Designing a minibinder against a bacterial ribonuclease HI

The binder covers a surface of a bacterial ribonuclease HI family protein where a polar loop runs into a helix bearing both hydrophobic and charged side chains. It is an 82-residue minibinder made of two helices and a long connecting loop. All structures and outcomes here are computed predictions, and real binding may differ.

Target sequence: MITAYFDGGARSNPGPAGYGVYIVDDLGNVLAELHGSLGIATNNVAEYSGLIAALQWAIDHDVTALTVKGDSLLIIEQMRGNYKVKNEGLKPLHMKARLLVMQIGNVAFQHVPREQNKDADRLSNVGMDDNP

Starting binder: LPLPIVIPIIIIIAHRIVRPMFKELYPDDDDDGRPSGDDGPDDAAGLSPAELAEKHRRDFEDAEALAIRVLLNKYLRAARAQ

Backbone model:
């Protein structure tokens, strides 16, 4: 089983933003550590960007079953279909994420406390600091 | 099946997938009973009605293009596994 942890943030909201993704298997092997800078963006845009990066990694590596974990209750519940997406800027990102989930096939979403998301958080800070 | 036959079918299916998703996310009235949570700052704040309509058209076109790519990738992967 492969598990992807994602996080995103901005130094202000909006502000210099970045995302982080930490991917492991059930044997404890670290399969990937991803990060990226986003320029000026909001926290939630950064969170979705991390989610999308995790999903794209799974596609690129022919993964067809994935557990996705994050500490944003908003993003997790929007992806599970329990929360509507009202923010106009998030709608296209949400739709993109749903289409990528469809390509993968079997994706489960799970909210985790922040203390269980430390590696993705660390990588998101790398992404924020890489902004030119 | 040859790609010239498959591509029109994929386009039709992609449109049929995207249209309901778009209707859910961009409803004419905003009453579907689900909570919205705190979505935070919105980039589209301050857009005129015309600018917002144009954003929605671009959003739909982008989603449709991605759906076509998703379906094509699934088809090609399935064909390679045969």
């Amino acid at each position: 089983m492969i598990t992807a942890y994602f996080d995103g943030g901005a130094r202000s909201n909006p502000g210099p933003a970045g995302y982080g993704v930490y991917i492991v298997d059930d044997l404890g092997n670290v399969l990937a550590e991803l990060h990226g800078s986003l320029g000026i963006a909001t926290n939630n845009v950064a969170e979705y960007s991390g989610l999308i990066a995790a999903l794209q990694w799974a596609i690129d590596h022919d993964v067809t079953a994935l557990t996705v974990k994050g500490d944003s209750l908003l993003i997790i519940e929007q992806m599970r279909g329990n929360y509507k997406v009202k923010n106009e800027g998030l709608k296209p990102l949400h739709m993109k994420a749903r289409l990528l989930v469809m390509q993968i096939g079997n994706v489960a979403f799970q909210h985790v406390p922040r203390e269980q998301n430390k590696d993705a958080d660390r990588l998101s800070n790398v992404g924020m600091d890489d902004n030119p | 099946l040859p790609l010239p036959i498959v591509i029109p079918i994929i386009i039709i299916i992609a449109h049929r997938i995207v249209r309901p998703m778009f209707k859910e996310l961009y409803p004419d009235d905003d009453d579907d009973g689900r909570p919205s949570g705190d979505d935070g700052p919105d980039d589209a704040a301050g857009l005129s009605p015309a600018e917002l309509a144009e954003k929605h058209r671009r959003d739909f076109e982008d989603a449709e293009a991605l759906a076509i790519r998703v379906l094509l990738n699934k088809y090609l992967r399935a064909a390679r596994a045969q």

The binder's helices lie against target Met95, Leu99 and Met102, its loop follows target Tyr83 to Asn87, and several of its side chains surround target Glu88. Each variant is made from, and compared with, the best design so far, called the reference. The starting binder is the first reference.

With S36D/A44I/A63K, predicted affinity is much lower. In the reference, binder Ser36 rests against target Lys84 and Lys86, Ala44 against target Glu88, and Ala63 against target Met95. The variant cannot be placed reliably on the target, so its contacts are unknown. A charged lysine beside the methionine may be unfavorable, but no replacement is tested alone.

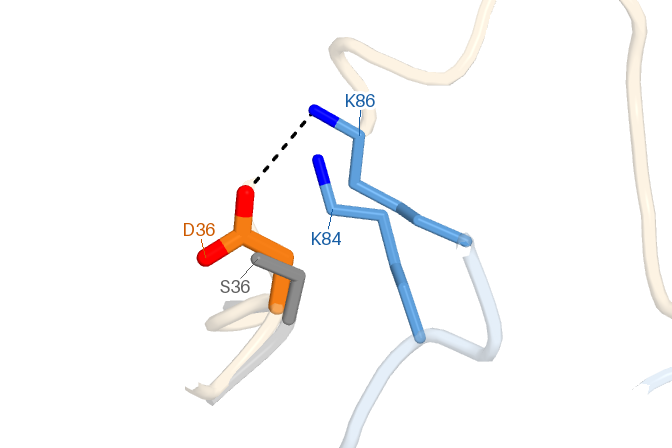
S36D near target Lys84 and Lys86, with the old side chain in gray, the new one in orange and target residues in blue. Only one of the repeated predictions is pictured each time, with dashes for its possible hydrogen bonds; the text goes by what most predictions agree on, which may be fewer bonds.

R34Y/D39Q leaves predicted affinity about the same. In the binder's loop, Tyr34 takes over the arginine's hydrogen bond to the backbone of target Gly81 and its contact with target Lys84. Binder Gln39 retains the main-chain bonds to target Asn44 and Asn87 and now reaches target Leu74 and Val85, without evident benefit.

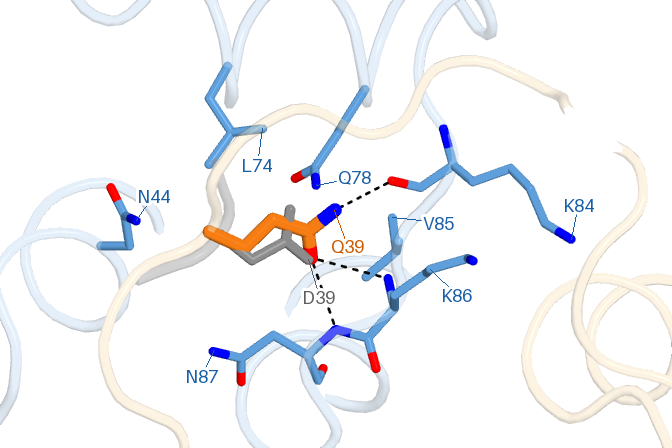
D39Q among target Asn44, Leu74, Gln78 and Lys84 to Asn87.

Predicted affinity is higher for P2S/R34M/H56R, which becomes the reference. In the second helix, Arg56 forms a salt bridge with target Glu88 where histidine made a hydrogen bond, although it also approaches the positive target Lys91. Binder Met34 gives up the bond to target Gly81 and lies along target Asn82, Tyr83 and Lys84, while position 2 has no lasting contact before or after. The new charge pair is a plausible cause, but its contribution is not isolated.

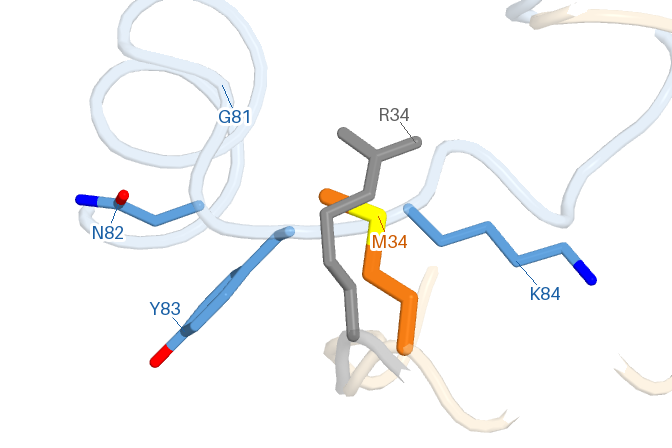
R34M beside target Gly81, Asn82, Tyr83 and Lys84.

The variant D42G/K55T has lower predicted affinity. Binder Asp42 hydrogen-bonds to the backbone of target Glu88 and Gly89 at the start of a helix, where a negative side chain is generally welcome. Glycine loses those bonds, and Thr55 loses the lysine's salt bridge and hydrogen bond to target Glu88. Either loss could loosen this part of the interface.

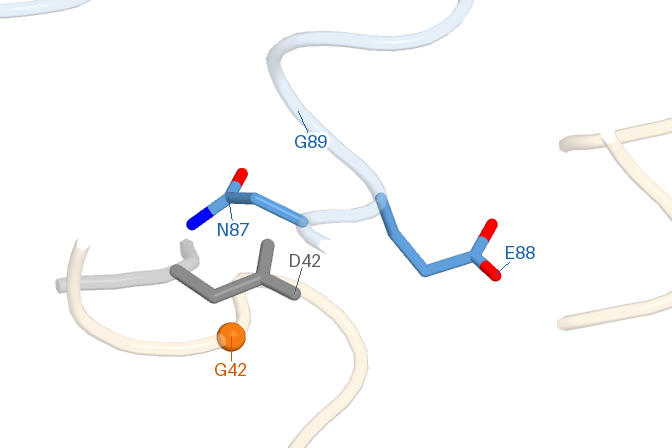
D42G next to target Asn87, Glu88 and Gly89.

For L25F/D38S/K55F, predicted affinity is far lower, and the modelled placement is too uncertain to give new contacts. Leu25, in the binder's first helix, fits among target Val85, His94 and Met95, where a rigid ring may be too bulky. Phe55 cannot pair with target Glu88 as lysine does. Binder Asp38 only grazes the target to begin with.

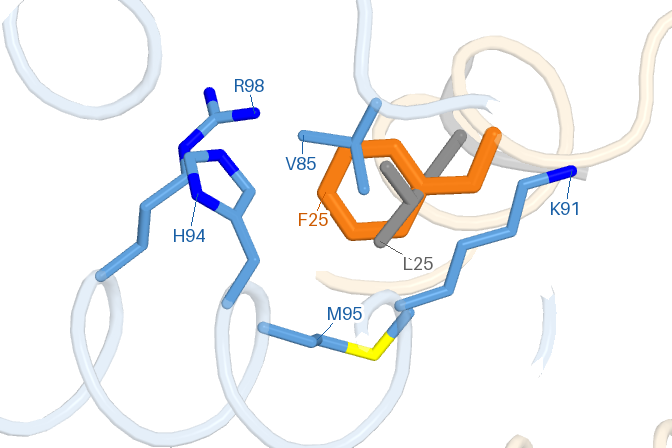
L25F with target Val85, Lys91, His94, Met95 and Arg98.

D32E/A63G/R77L lowers predicted affinity. Two salt bridges disappear, from binder Asp32 to target Lys84 and from binder Arg77 to target Asp62. Gly63 hardly reaches target Met95, which also loses contact with binder Met21 and Phe22. Removing the alanine's methyl group may loosen this hydrophobic cluster, though the lost charge pairs could matter too.

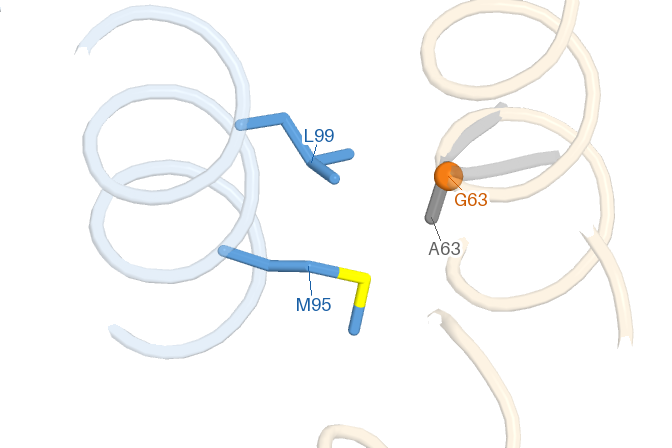
A63G facing target Met95 and Leu99.

The neighboring replacements G37I/D38Q also give lower predicted affinity. Binder Ile37 makes fuller contact with target Tyr83 than glycine does, but binder Met34 loses its hold on that ring. Gln38 loses the aspartate's faint contacts, and binder Asp39 no longer leans on target Lys86. The loop seems to pay for one contact with others.

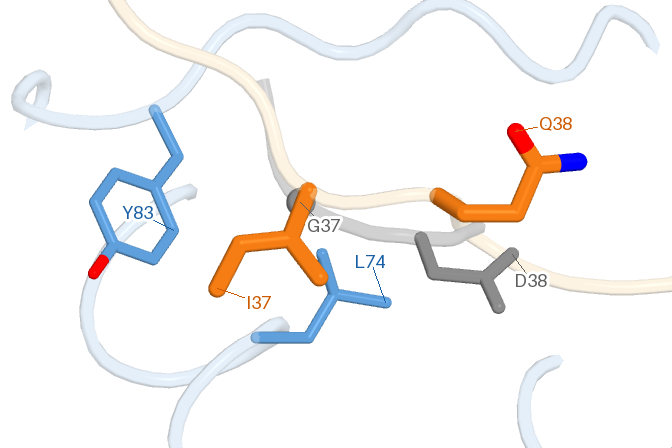
G37I/D38Q near target Leu74 and Tyr83.

Predicted affinity is lower with A44K/L66S. Binder Lys44 touches target Glu88 as alanine does, without forming a salt bridge. In the second helix, the small, polar Ser66 barely reaches target Lys96 and Leu99, which leucine covers. Binder Val70 also leaves target Leu99, and binder Lys74 loses its bond to target Met102, suggesting that this helix sits less snugly.

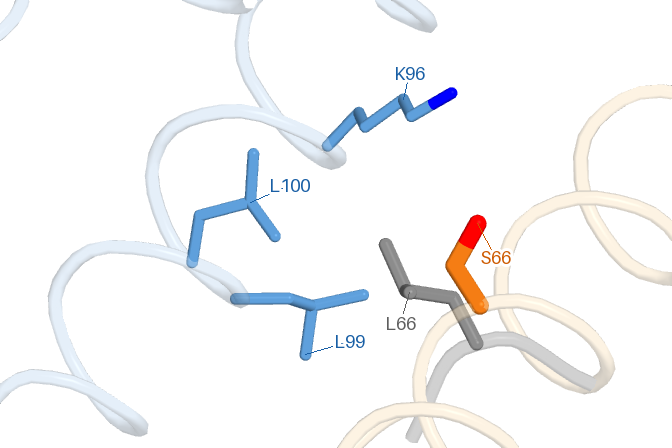
L66S opposite target Lys96, Leu99 and Leu100.

Y26D/A63I comes out lower in predicted affinity. Binder Tyr26, just past the first helix, lies against target Glu88 and Lys91, and the short aspartate holds neither. Ile63 keeps target Met95 and adds target Lys96, while binder Lys55 loses its salt bridge. The missing ring or the added bulk at position 63 could be responsible.

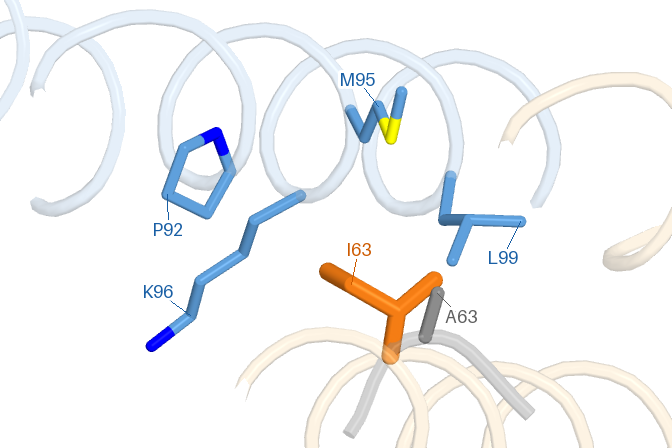
A63I with target Pro92, Met95, Lys96 and Leu99.

With Y26K/M34I/R56L, predicted affinity is much lower. Leu56 cannot keep the salt bridge to target Glu88, Lys26 offers only a main-chain bond to target Lys91, and Ile34 touches only target Lys84. Binder Phe22 and Leu25 lose packing as well, so the damage appears to spread across both polar and hydrophobic regions.

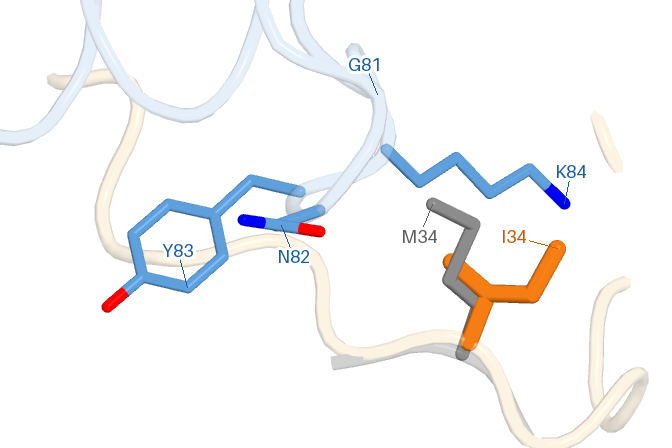
M34I alongside target Gly81 to Lys84.

P20G/M34R gives higher predicted affinity and becomes the reference, retaining Ser2 and Arg56. The restored Arg34 again bonds to the backbone of target Gly81. Binder Tyr26 gains contact with target Met95 and binder Asn73 with target Gln103, although binder Asp32 and Lys55 lose their salt bridges. Position 20 has no stable target contact, but removing a proline may let the first helix settle differently. Since improvements accompany both the removal and the return of Arg34, the companion replacements may matter more.

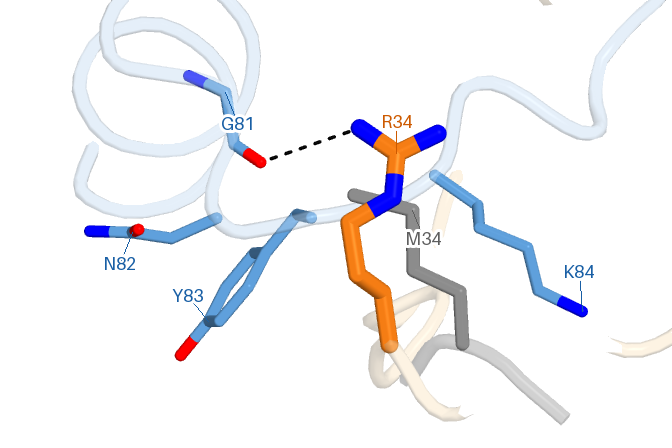
M34R beside target Gly81, Asn82, Tyr83 and Lys84.

Predicted affinity is essentially unchanged by P41D/A44G/E64R. Binder Asp41 keeps the main-chain bond to target Asn87 but drops the proline's contact with target Asn13, and Gly44 only brushes target Glu88. Position 64 stays out of the interface. Two nearby main-chain bonds also disappear, suggesting some tolerance in this stretch of loop.

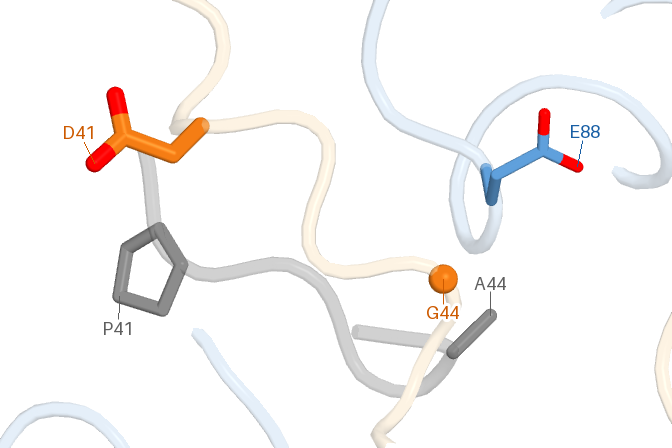
P41D/A44G near target Glu88, with the old binder superimposed on the new pose.

For E24V/D43K/D59S, predicted affinity is lower. Val24 removes the first helix's salt bridge to target Arg98, and the contacts of binder Met21, Leu25 and Tyr26 rearrange. Ser59 still rests on target Pro92, and Lys43 merely skims target Ile40. The lost charge pair is the most visible explanation, though all three replacements remove a negative charge.

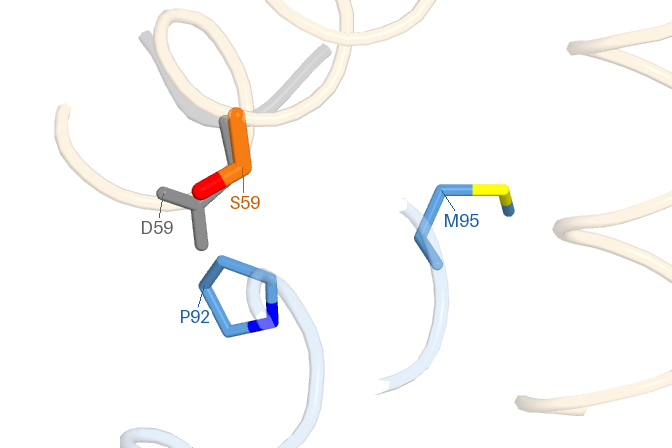
D59S next to target Pro92 and Met95.

I5T/P8A makes no appreciable difference to predicted affinity. Both positions lie early in the first helix and have no persistent target contact with either side chain, which fits the neutral result.

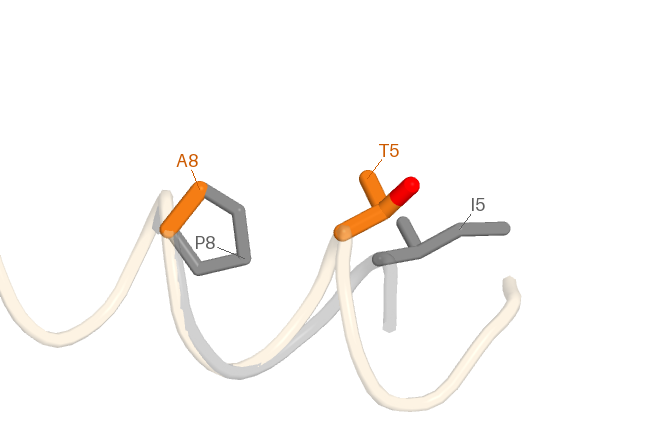
I5T/P8A, with no target residue close enough to be drawn.

With G37V/D43E, predicted affinity holds level. Binder Val37 gains contact with target Tyr83 and Glu43 with target Gly89, while binder Arg34 loses its bond to target Gly81. As with isoleucine earlier, a branched residue at position 37 reaches the tyrosine while position 34 gives something up, so the effects may cancel.

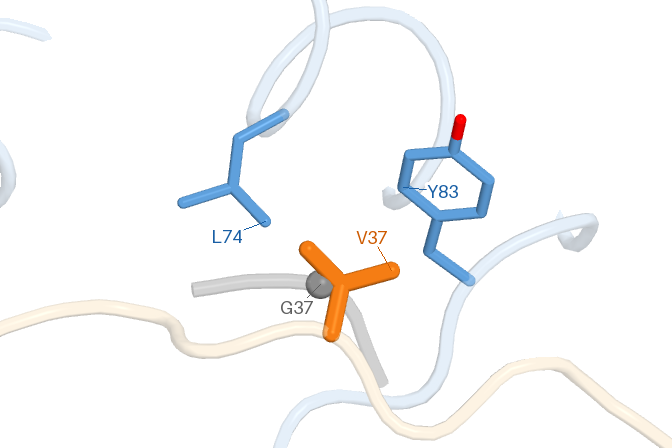
G37V near target Leu74 and Tyr83.

D32M/R34L/D39N roughly matches the reference in predicted affinity. Met32 loses contact with target Lys84, and Leu34 keeps only glancing contacts in place of the arginine's bond and packing. Binder Asn39 preserves the aspartate's hydrogen bonds and adds one to target Gln78. That may compensate, or the lost contacts may contribute little.

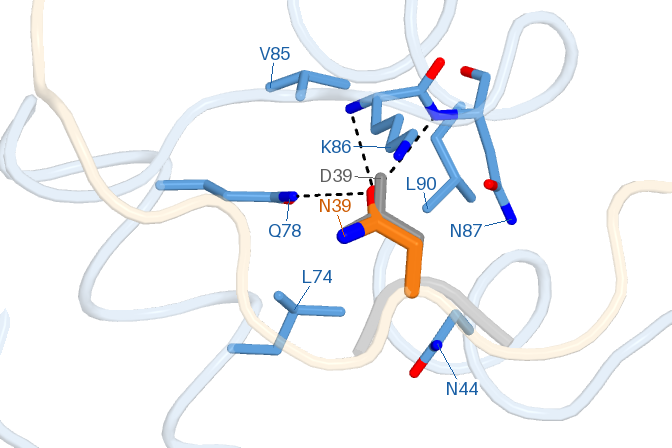
D39N among target Asn44, Leu74, Gln78, Lys86 and Asn87.

Predicted affinity stays about the same with L25Q/L52I. Binder Gln25 leaves target Val85 and His94 but keeps contact with target Met95 and the main-chain bond to target Lys91. Ile52 draws back from target Glu88, while new hydrogen bonds join binder Tyr26 to that glutamate and binder Asp43 to target Thr42. These polar gains may offset the thinner packing.

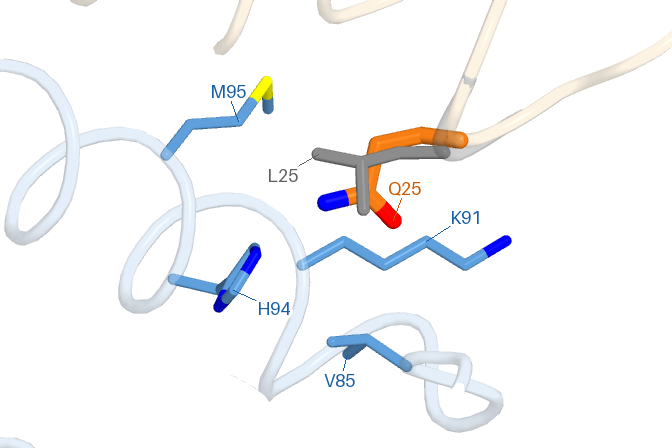
L25Q with target Val85, Lys91, His94 and Met95.

I17T/K55E/D59S makes predicted affinity far lower. Thr17 loses the isoleucine's hydrophobic contact with target Met102. Glu55 no longer engages target Glu88, whose like charge probably repels it. Ser59 keeps target Pro92, but the salt bridge from binder Glu24 to target Arg98 breaks. Both variants containing D59S show a similar shift in first-helix contacts, so that replacement may contribute too.

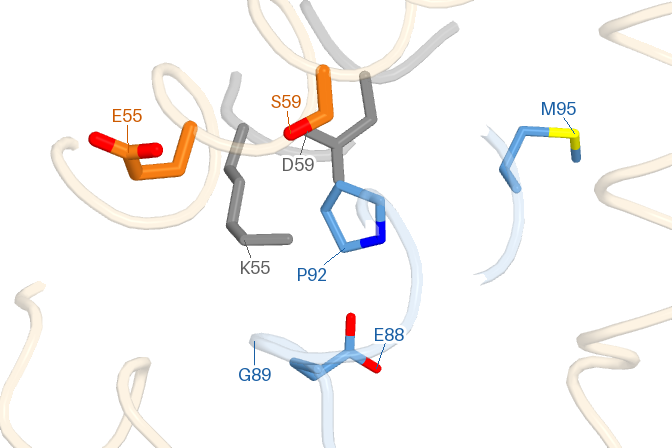
D59S/K55E near target Glu88, Gly89, Pro92 and Met95.

The best design overall is the reference established by P20G/M34R. Its predicted affinity is higher than that of the starting binder, and its interface is modelled with confidence. Because position 34 returns to arginine, the net replacements are P2S/P20G/H56R.

Final binder: LSLPIVIPIIIIIAHRIVRGMFKELYPDDDDDGRPSGDDGPDDAAGLSPAELAEKRRRDFEDAEALAIRVLLNKYLRAARAQ

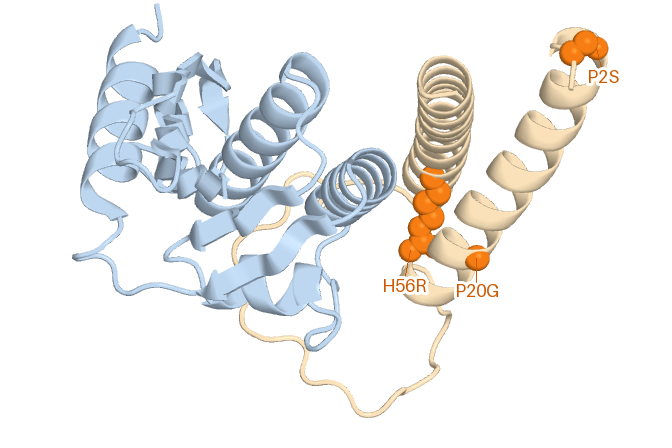
The final complex, with the target in pale blue, the binder in pale orange and side chains that differ from the start as orange spheres.

The predictions favor a binder that covers target Met95, Leu99 and Met102 with hydrophobic side chains, here Ile17, Met21, Phe22, Leu25, Leu66 and Val70, together with an aromatic Tyr26 and a small Ala63. Around target Glu88, they favor positive residues at binder positions 55 and 56, with Asp42 bonding to the target backbone. Binder Glu24 and Arg77 supply complementary charges for target Arg98 and Asp62. The binder's loop holds target Lys84 to Asn87 largely through hydrogen bonds involving the backbone, and it accepts several side chains at position 34 and amides at 39.

Since every variant combines replacements, these preferences are inferences. The predictions argue against removing or reversing the positive charges near target Glu88, putting small polar residues at binder positions 17 or 66, or replacing binder Tyr26 with a charged residue. Variants with glycine, isoleucine or lysine at position 63 all have lower predicted affinity, and those that add bulk at position 37 show no gain.